Engineer: The target is the bacterial sulfur carrier protein ThiS: MSFDVATGTIAVRVNGEAREVPAGSTVADLARILDLPDAGVAIAVDDDVVPAARWAKVSLRADAQVDVLTAVQGG

The starting design is an antibody Fv: VH: QVQLVQSEAEVKKPGSSVKVSCKASGGTSDNYEISWVRQAPGQGLEWMGGIISDSGIGNYAQKFQGRVTITADKSTSTAYMELSSLRSEDTAVYYCARRDFNYYDERSRSFQYWGQGTLVTVSS VL: DIQMTQSPSSLSASVGDRVTITCRASQSIKRRLNWYQQKPGKAPKLLIYAASNLESGVPSRFSGSGSGTDFTLTISSLQPEDFATYYCQQFSRLRPTFGQGTKVEIK

Computed backbone of the complex, before any changes:
């Protein structure tokens, strides 16, 4: 029930822009930090799409390239 | 393993649309991208866009934004590319290509499987 | 988008020759560079991924090297089945681009 939080931060890039997140953050943690909607979102780490079911299981490394895609109407 | 089979060649008039299909068989992954790559006669390869299987989200090259629609039907394991407002310069072989996502595998950033190509001829 | 420039655009070589093809990216792509082989009337075939890793079933006479902006595909001893067009291709931000291709012809 209590969480052990790693100290310090790591830098990642989200859609080309640098962002600091807590060391040990998962893709799910990043989605929460970015306040992303529950549906209509895909997240890739280093051009490898992480399915939503695995977001909580995939840890971010320093210098990860994260791309967030959202649904586009009228494509 | 994975085989991609595309629909047959088509001849179209300028201003019309074409919809090319790409049926997949033999794969075990349910997390992949189907991309479309075209090749005009005597020319190189040009990425048009792709669709992510898990989310159904499309990602398009800027050149084709607004003219191309990429969709998928999971029940038939078939992806589709529709290109509208055809012009003579759209005459090309259209390939579907697939990459399977697999954590920590650099191969995931490559097109591992290709369809046989579909020739679309736009004649004025 | 990242531009990929291949050199040469074509070359003639004999069976047994060592062939070298280069590819330059307009900005650093680290090792996110693939090589494809395409024969006339056929779909491209993946040869090398991540700059230097051979795809399964690709003969060991093919090798790739480089990182950053400059990459090389080498065929150590050209065989008759290697006469084809070769394309480099990068992935960055989910938006791949291809080089113009290098046609390897029999001399």
């Amino acid at each position: 029930m209590s969480f052990d939080v790693a100290t310090g931060t790591i830098a990642v890039r989200v859609n080309g822009e640098a962002r600091e997140v807590p060391a040990g953050s998962t893709v799910a943690d990043l989605a929460r930090i970015l306040d992303l909607p529950d549906a209509g979102v895909a997240i890739a780490v280093d051009d490898d799409v992480v399915p939503a079911a695995r977001w909580a299981k995939v840890s971010l490394r320093a210098d990860a390239q994260v791309d967030v895609l959202t649904a586009v109407q009228g494509g | 393993q994975v085989q991609l089979v595309q629909s047959e060649a088509e001849v179209k008039k300028p201003g019309s649309s074409v919809k090319v299909s790409c049926k997949a068989s033999g794969g075990t992954s349910d997390n992949y991208e189907i991309s479309w790559v075209r090749q005009a006669p005597g020319q190189g390869l040009e990425w048009m866009g792709g669709i992510i299987s898990d989310s159904g989200i499309g990602n398009y090259a800027q050149k084709f934004q607004g003219r191309v629609t990429i969709t998928a039907d999971k029940s038939t394991s078939t992806a589709y590319m529709e290109l509208s407002s055809l012009r003579s310069e759209d005459t090309a072989v259209y390939y579907c290509a697939r990459r399977d996502f697999n954590y920590y595998d650099e191969r995931s950033r490559s097109f591992q499987y290709w369809g046989q190509g579909t020739l679309v001829t736009v004649s004025s | 988008d990242i531009q990929m420039t291949q050199s040469p655009s074509s070359l003639s070589a004999s069976v047994g020759d060592r062939v070298t093809i280069t590819c330059r990216a307009s900005q650093s792509i680290k090792r996110r560079l693939n090589w494809y082989q395409q024969k006339p009337g056929k779909a491209p075939k993946l040869l090398i991924y991540a700059a230097s890793n051979l795809e399964s079933g690709v003969p060991s006479r093919f090798s790739g090297s480089g990182s950053g902006t400059d990459f090389t595909l080498t065929i150590s001893s050209l065989q008759p089945e290697d006469f084809a067009t070769y394309y480099c291709q990068q992935f960055s931000r989910l938006r791949p681009t291809f080089g113009q291709g290098t046609k390897v012809e029999i001399k």

Where do the two meet?

Analyst: Around the target loop running from D46 to P51, which has three aspartates followed by V49 and V50. Nearby strands contribute A42, A44, D67 and L69, and a helix contributes R54. The binder's heavy chain (HC) covers much of the nonpolar surface, while light chain (LC) R32 and R93 form salt bridges with the aspartates. Residues are numbered sequentially along each chain, with no antibody numbering scheme. All structures and outcomes here are computed, and none is measured.

Engineer: What does HC R109Y, in CDR-H3, do?

Analyst: It comes out about level with the start in the prediction. Arginine lies against target D47 and hydrogen bonds to the backbone of D46, whereas tyrosine lies against D47 and D48 and hydrogen bonds to D48. Elsewhere, LC R32 picks up the D46 backbone, while HC N31 and R99 lose their backbone hydrogen bonds to the target. The exchanges seem to cancel, and arginine stays.

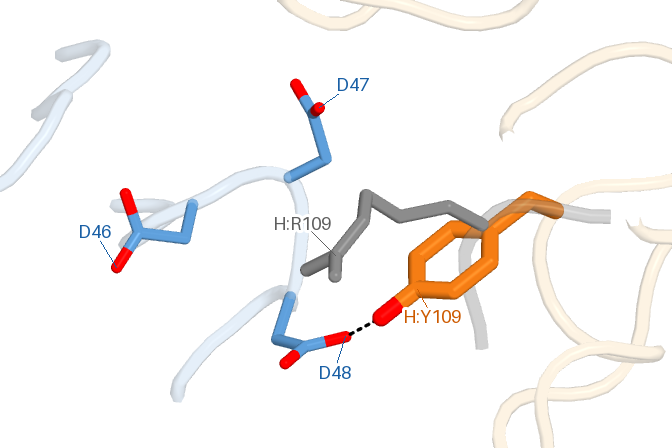
HC R109Y beside target D46, D47 and D48, with the old side chain in gray, the new one in orange and target residues in blue. Each close-up shows one of several predicted models, with close polar atoms joined by dashes; the description keeps to bonds found in a majority of the models.

Engineer: And HC I52V, in CDR-H2?

Analyst: That is expected to hurt. Isoleucine rests on target V49, and valine is a carbon shorter, so it may not reach as well. The candidate has no reliable pose to confirm that.

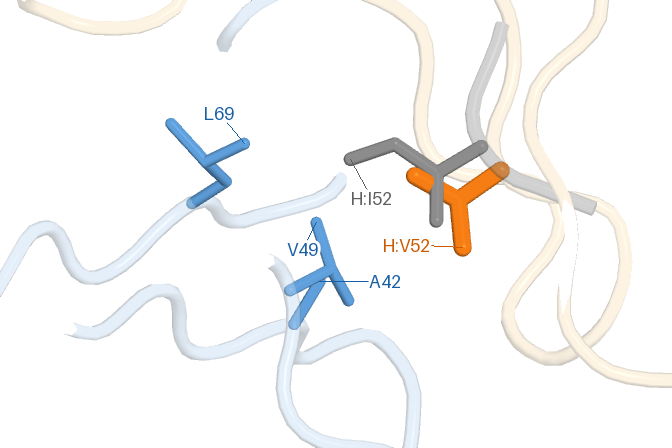
HC I52V with target A42, V49 and L69.

Engineer: How does HC N31L fare, in CDR-H1?

Analyst: It falls behind the start in the prediction. Asparagine touches target P51 and hydrogen bonds to the backbone of V49. Leucine's side chain cannot hydrogen bond, but R109Y loses that bond without penalty, and with this candidate's placement uncertain, the cause stays open.

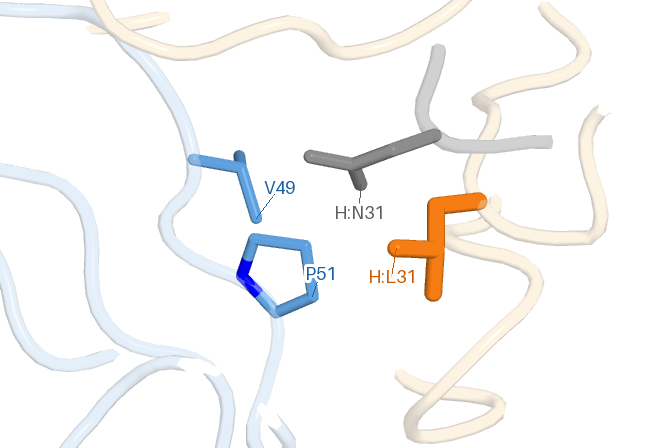
HC N31L next to target V49 and P51.

Engineer: What about HC F101D, in CDR-H3?

Analyst: It is predicted to weaken binding sharply. Phenylalanine sits against target D48 and V49. Aspartate has no trustworthy pose, but it probably does two kinds of harm, removing nonpolar cover from V49 and bringing negative charge to an acidic loop.

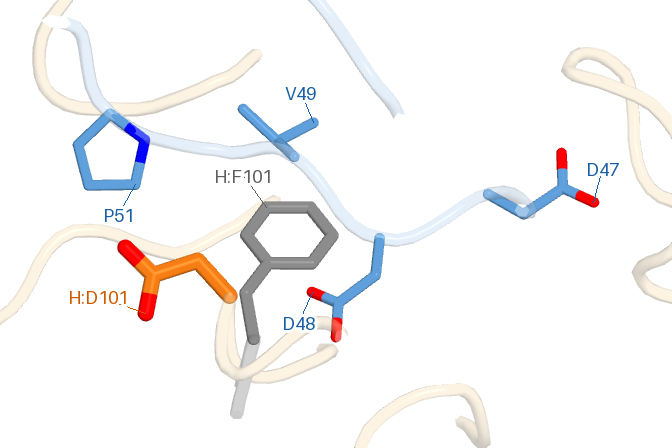
HC F101D laid onto the earlier design's pose, with target D47, D48, V49 and P51.

Engineer: In the same binder loop, what does HC S108A do?

Analyst: The prediction hardly moves. Serine only grazes target D48, alanine settles against it, and LC R32 gains a hydrogen bond to target Q65. The serine hydroxyl appears dispensable, but removing it earns nothing, so the start remains the best design so far.

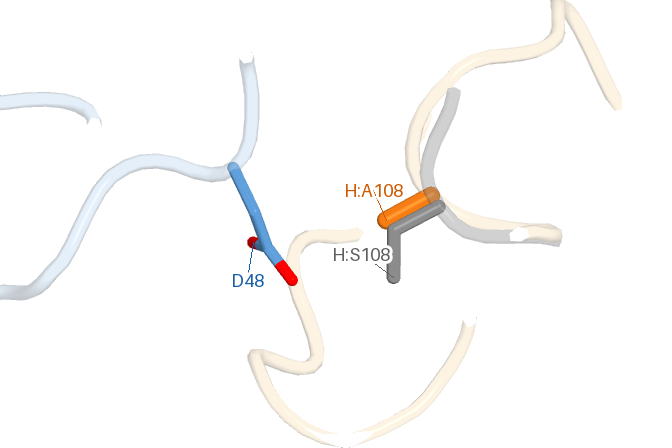
HC S108A beside target D48.

Engineer: And HC I57M, in CDR-H2?

Analyst: Methionine is expected to hurt. Isoleucine lies on a patch formed by target G40, V41, A42, L69 and T70. A longer, more flexible chain may fit there less well than a compact branched one, though the candidate cannot be placed with confidence.

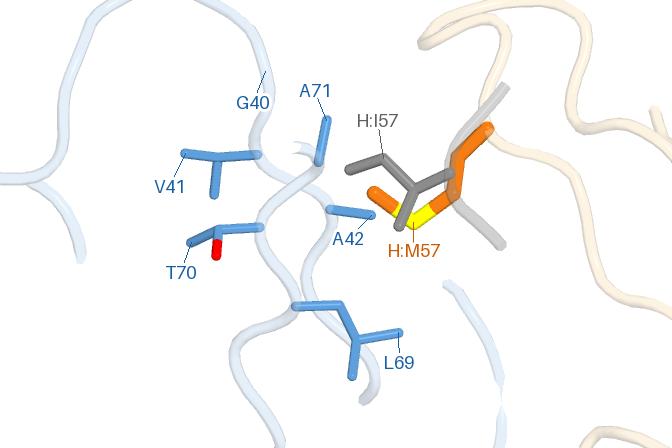
HC I57M at target G40, V41, A42, L69, T70 and A71.

Engineer: What happens with HC N31R?

Analyst: It comes out far behind in the prediction, again with no dependable pose. Asparagine's partners are target V49 and P51, both nonpolar, so a long charged side chain may be hard to accommodate. Having acidic residues elsewhere on the target does not make arginine suitable here.

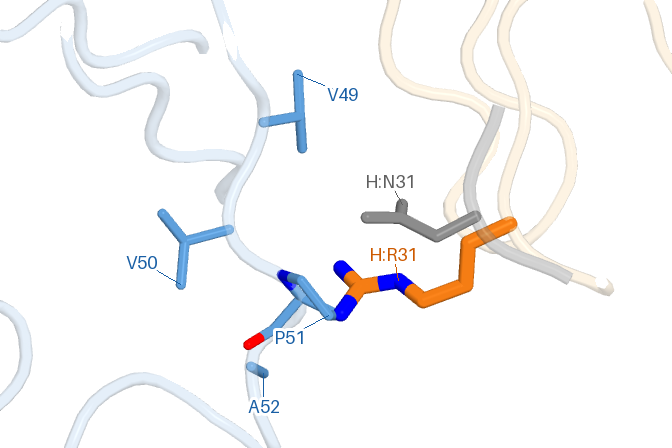
HC N31R laid onto the earlier design's pose, with target V49, V50, P51 and A52.

Engineer: And HC S108D?

Analyst: It is expected neither to help nor to hurt. Aspartate puts a like charge near target D48, where serine makes only slight contact, but HC R109 gains a salt bridge to D48 that may compensate. HC N31 loses its hydrogen bond, and HC F101 its contact with D48. The starting design is kept.

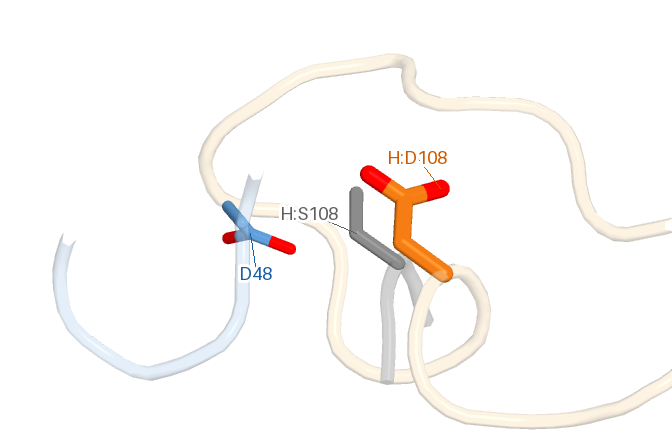
HC S108D beside target D48.

Engineer: How does HC F101I compare?

Analyst: It is predicted to strengthen binding, and becomes the best design so far. Phenylalanine touches target D48 and V49, while isoleucine keeps only V49, a natural partner for an aliphatic side chain. Around it, HC R109 forms a salt bridge with D48, HC S55 reaches target A42 and HC N59 reaches L69. HC N31 and R99 give up their hydrogen bonds, and LC R32 loses some contact with D46. The smaller side chain may let the interface settle better while still covering V49.

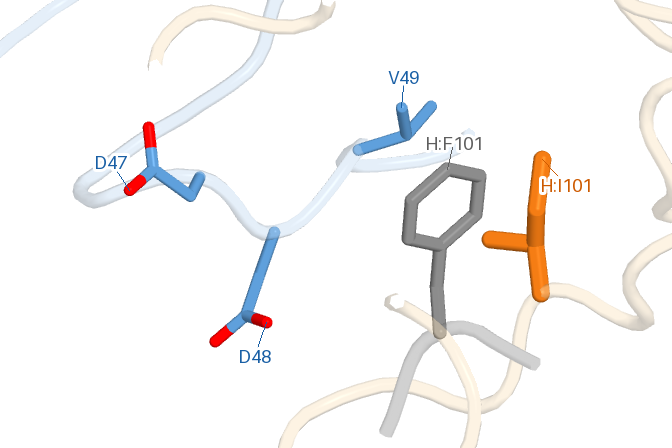
HC F101I with target D47, D48 and V49.

Engineer: With I101 in place, what does HC N31Y do?

Analyst: The prediction is essentially unchanged. Asparagine now only rests on target P51, and tyrosine does the same. Aromatic rings often stack well on proline, so size alone may not explain leucine and arginine, although those candidates have a different residue at HC 101. Asparagine stays.

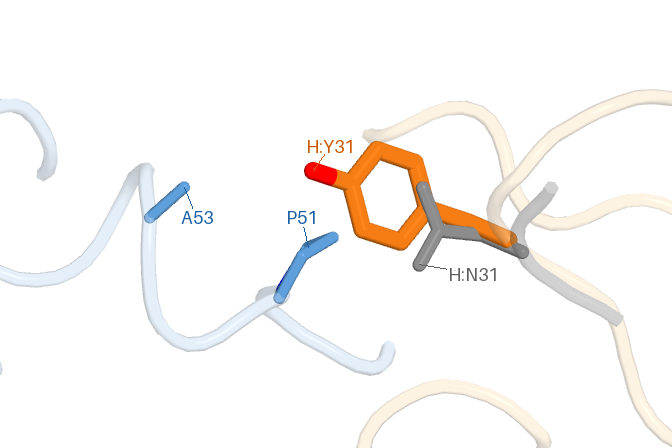
HC N31Y near target P51 and A53.

Engineer: And LC F91A, in CDR-L3?

Analyst: That is expected to hurt badly, and the candidate has no convincing pose. Phenylalanine only brushes target D47, so direct contacts do not explain the loss. The ring may instead support the binder's own loops or the pairing of its chains.

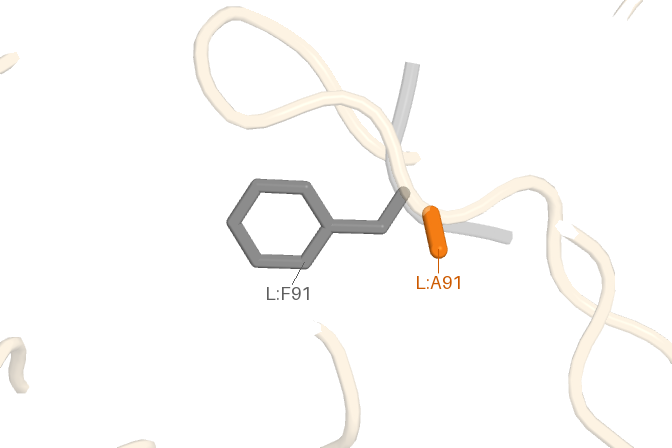
Close-up of LC F91A, with no target residue near enough to be drawn.

Engineer: What about HC I101T?

Analyst: Threonine comes out behind isoleucine in the prediction. It is also branched, but smaller and more polar, and contact with target V49 dwindles to almost nothing. HC Y103 also loses target V50 and V58. Together with the aspartate result, this suggests that the position needs enough nonpolar surface to cover V49.

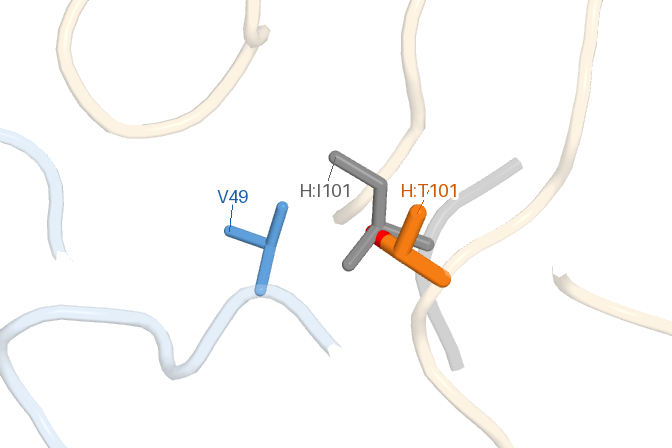
HC I101T beside target V49.

Engineer: How does LC F91Y do?

Analyst: It is predicted to weaken binding. Both rings make only marginal contact with target D47, so the contacts offer no explanation. If the ring serves the binder's internal packing, an added hydroxyl may fit poorly. Phenylalanine is retained.

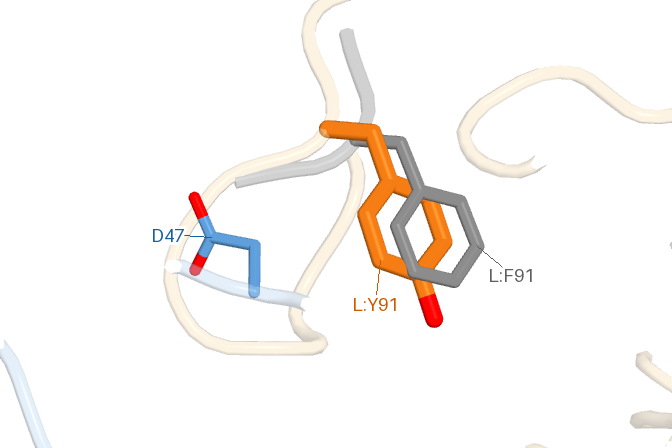
LC F91Y near target D47.

Engineer: And HC I57V?

Analyst: Valine comes out ahead in the prediction and joins I101 in the best design so far. Both side chains touch target G40, V41, L69 and T70, but valine contacts A42 where isoleucine, in this background, contacts A71. Given the methionine result, I infer that a short branched side chain seats best on this patch.

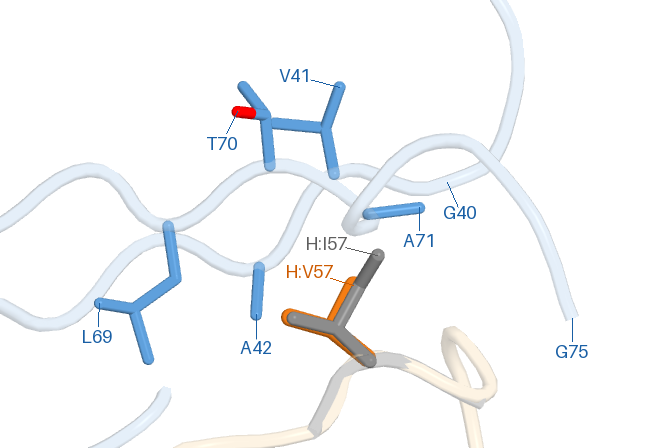
HC I57V at target G40, V41, A42, L69, T70 and A71.

Engineer: What does HC Y104G do, in CDR-H3?

Analyst: It is expected to help, and is carried forward. Tyrosine scarcely meets target D48, whereas glycine hydrogen bonds to it through the binder's backbone. HC R109 loses its salt bridge to D48. Dropping the ring and freeing the backbone probably lets the loop approach in a way that outweighs that loss.

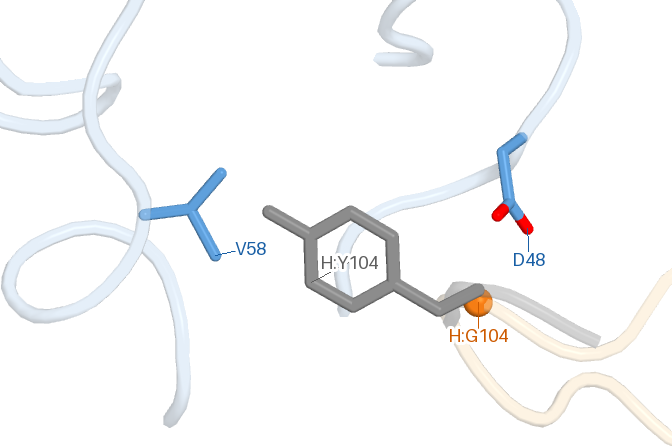
HC Y104G with target D48 and V58.

Engineer: And HC I52F?

Analyst: Phenylalanine is predicted to strengthen binding, so it is kept too. In this background isoleucine only skims target A42, V49 and L69, while the ring presses against A42 and V49. HC Y103 gains contact with target R54, although HC R109 loses its hydrogen bond to the D46 backbone and LC L94 loses V49. The ring seems to fill a nonpolar gap, which fits the poorer result with valine.

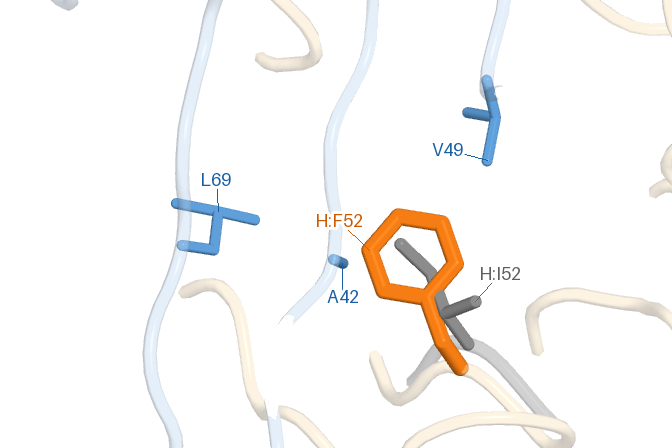
HC I52F with target A42, V49 and L69.

Engineer: Which design is best overall?

Analyst: The one with HC I52F, I57V, F101I and Y104G. It comes out far ahead of the start in the prediction, and its interface is modelled with confidence: VH: QVQLVQSEAEVKKPGSSVKVSCKASGGTSDNYEISWVRQAPGQGLEWMGGIFSDSGVGNYAQKFQGRVTITADKSTSTAYMELSSLRSEDTAVYYCARRDINYGDERSRSFQYWGQGTLVTVSS VL: DIQMTQSPSSLSASVGDRVTITCRASQSIKRRLNWYQQKPGKAPKLLIYAASNLESGVPSRFSGSGSGTDFTLTISSLQPEDFATYYCQQFSRLRPTFGQGTKVEIK

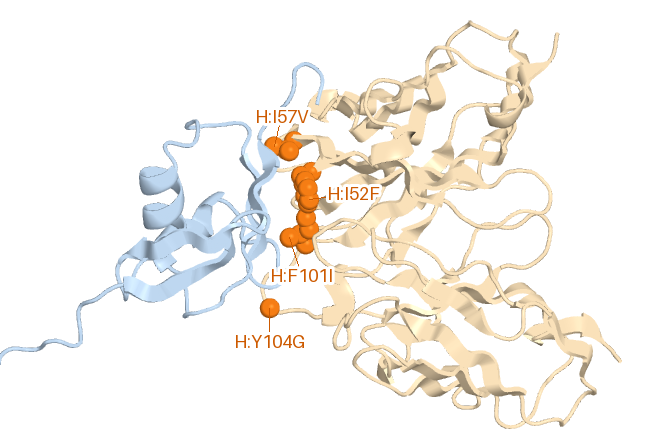
The whole final complex, with the target in pale blue, the binder in pale orange and side chains that differ from the start as orange spheres.

Engineer: What does this target want from a binder?

Analyst: The predictions favor nonpolar side chains sized to each spot: an aromatic ring at HC 52 over target A42 and V49, a compact valine at HC 57 by G40 to A42, L69 and T70, and isoleucine at HC 101 on V49. At HC 104 they favor glycine, whose backbone bonds to target D48.

The modelled interface also rests on HC Y103 against target D48, V50, R54 and V58, LC L94 against A44 and L69, and salt bridges from LC R32 to D47 and LC R93 to D67. No candidate varies those binder residues, so their importance is inferred from contacts alone. HC 108 and 109 appear more tolerant.

The predictions argue against small polar or acidic residues at HC 101, valine at HC 52, methionine at HC 57, and leucine or arginine at HC 31. They also favor keeping LC F91, even though it hardly reaches the target.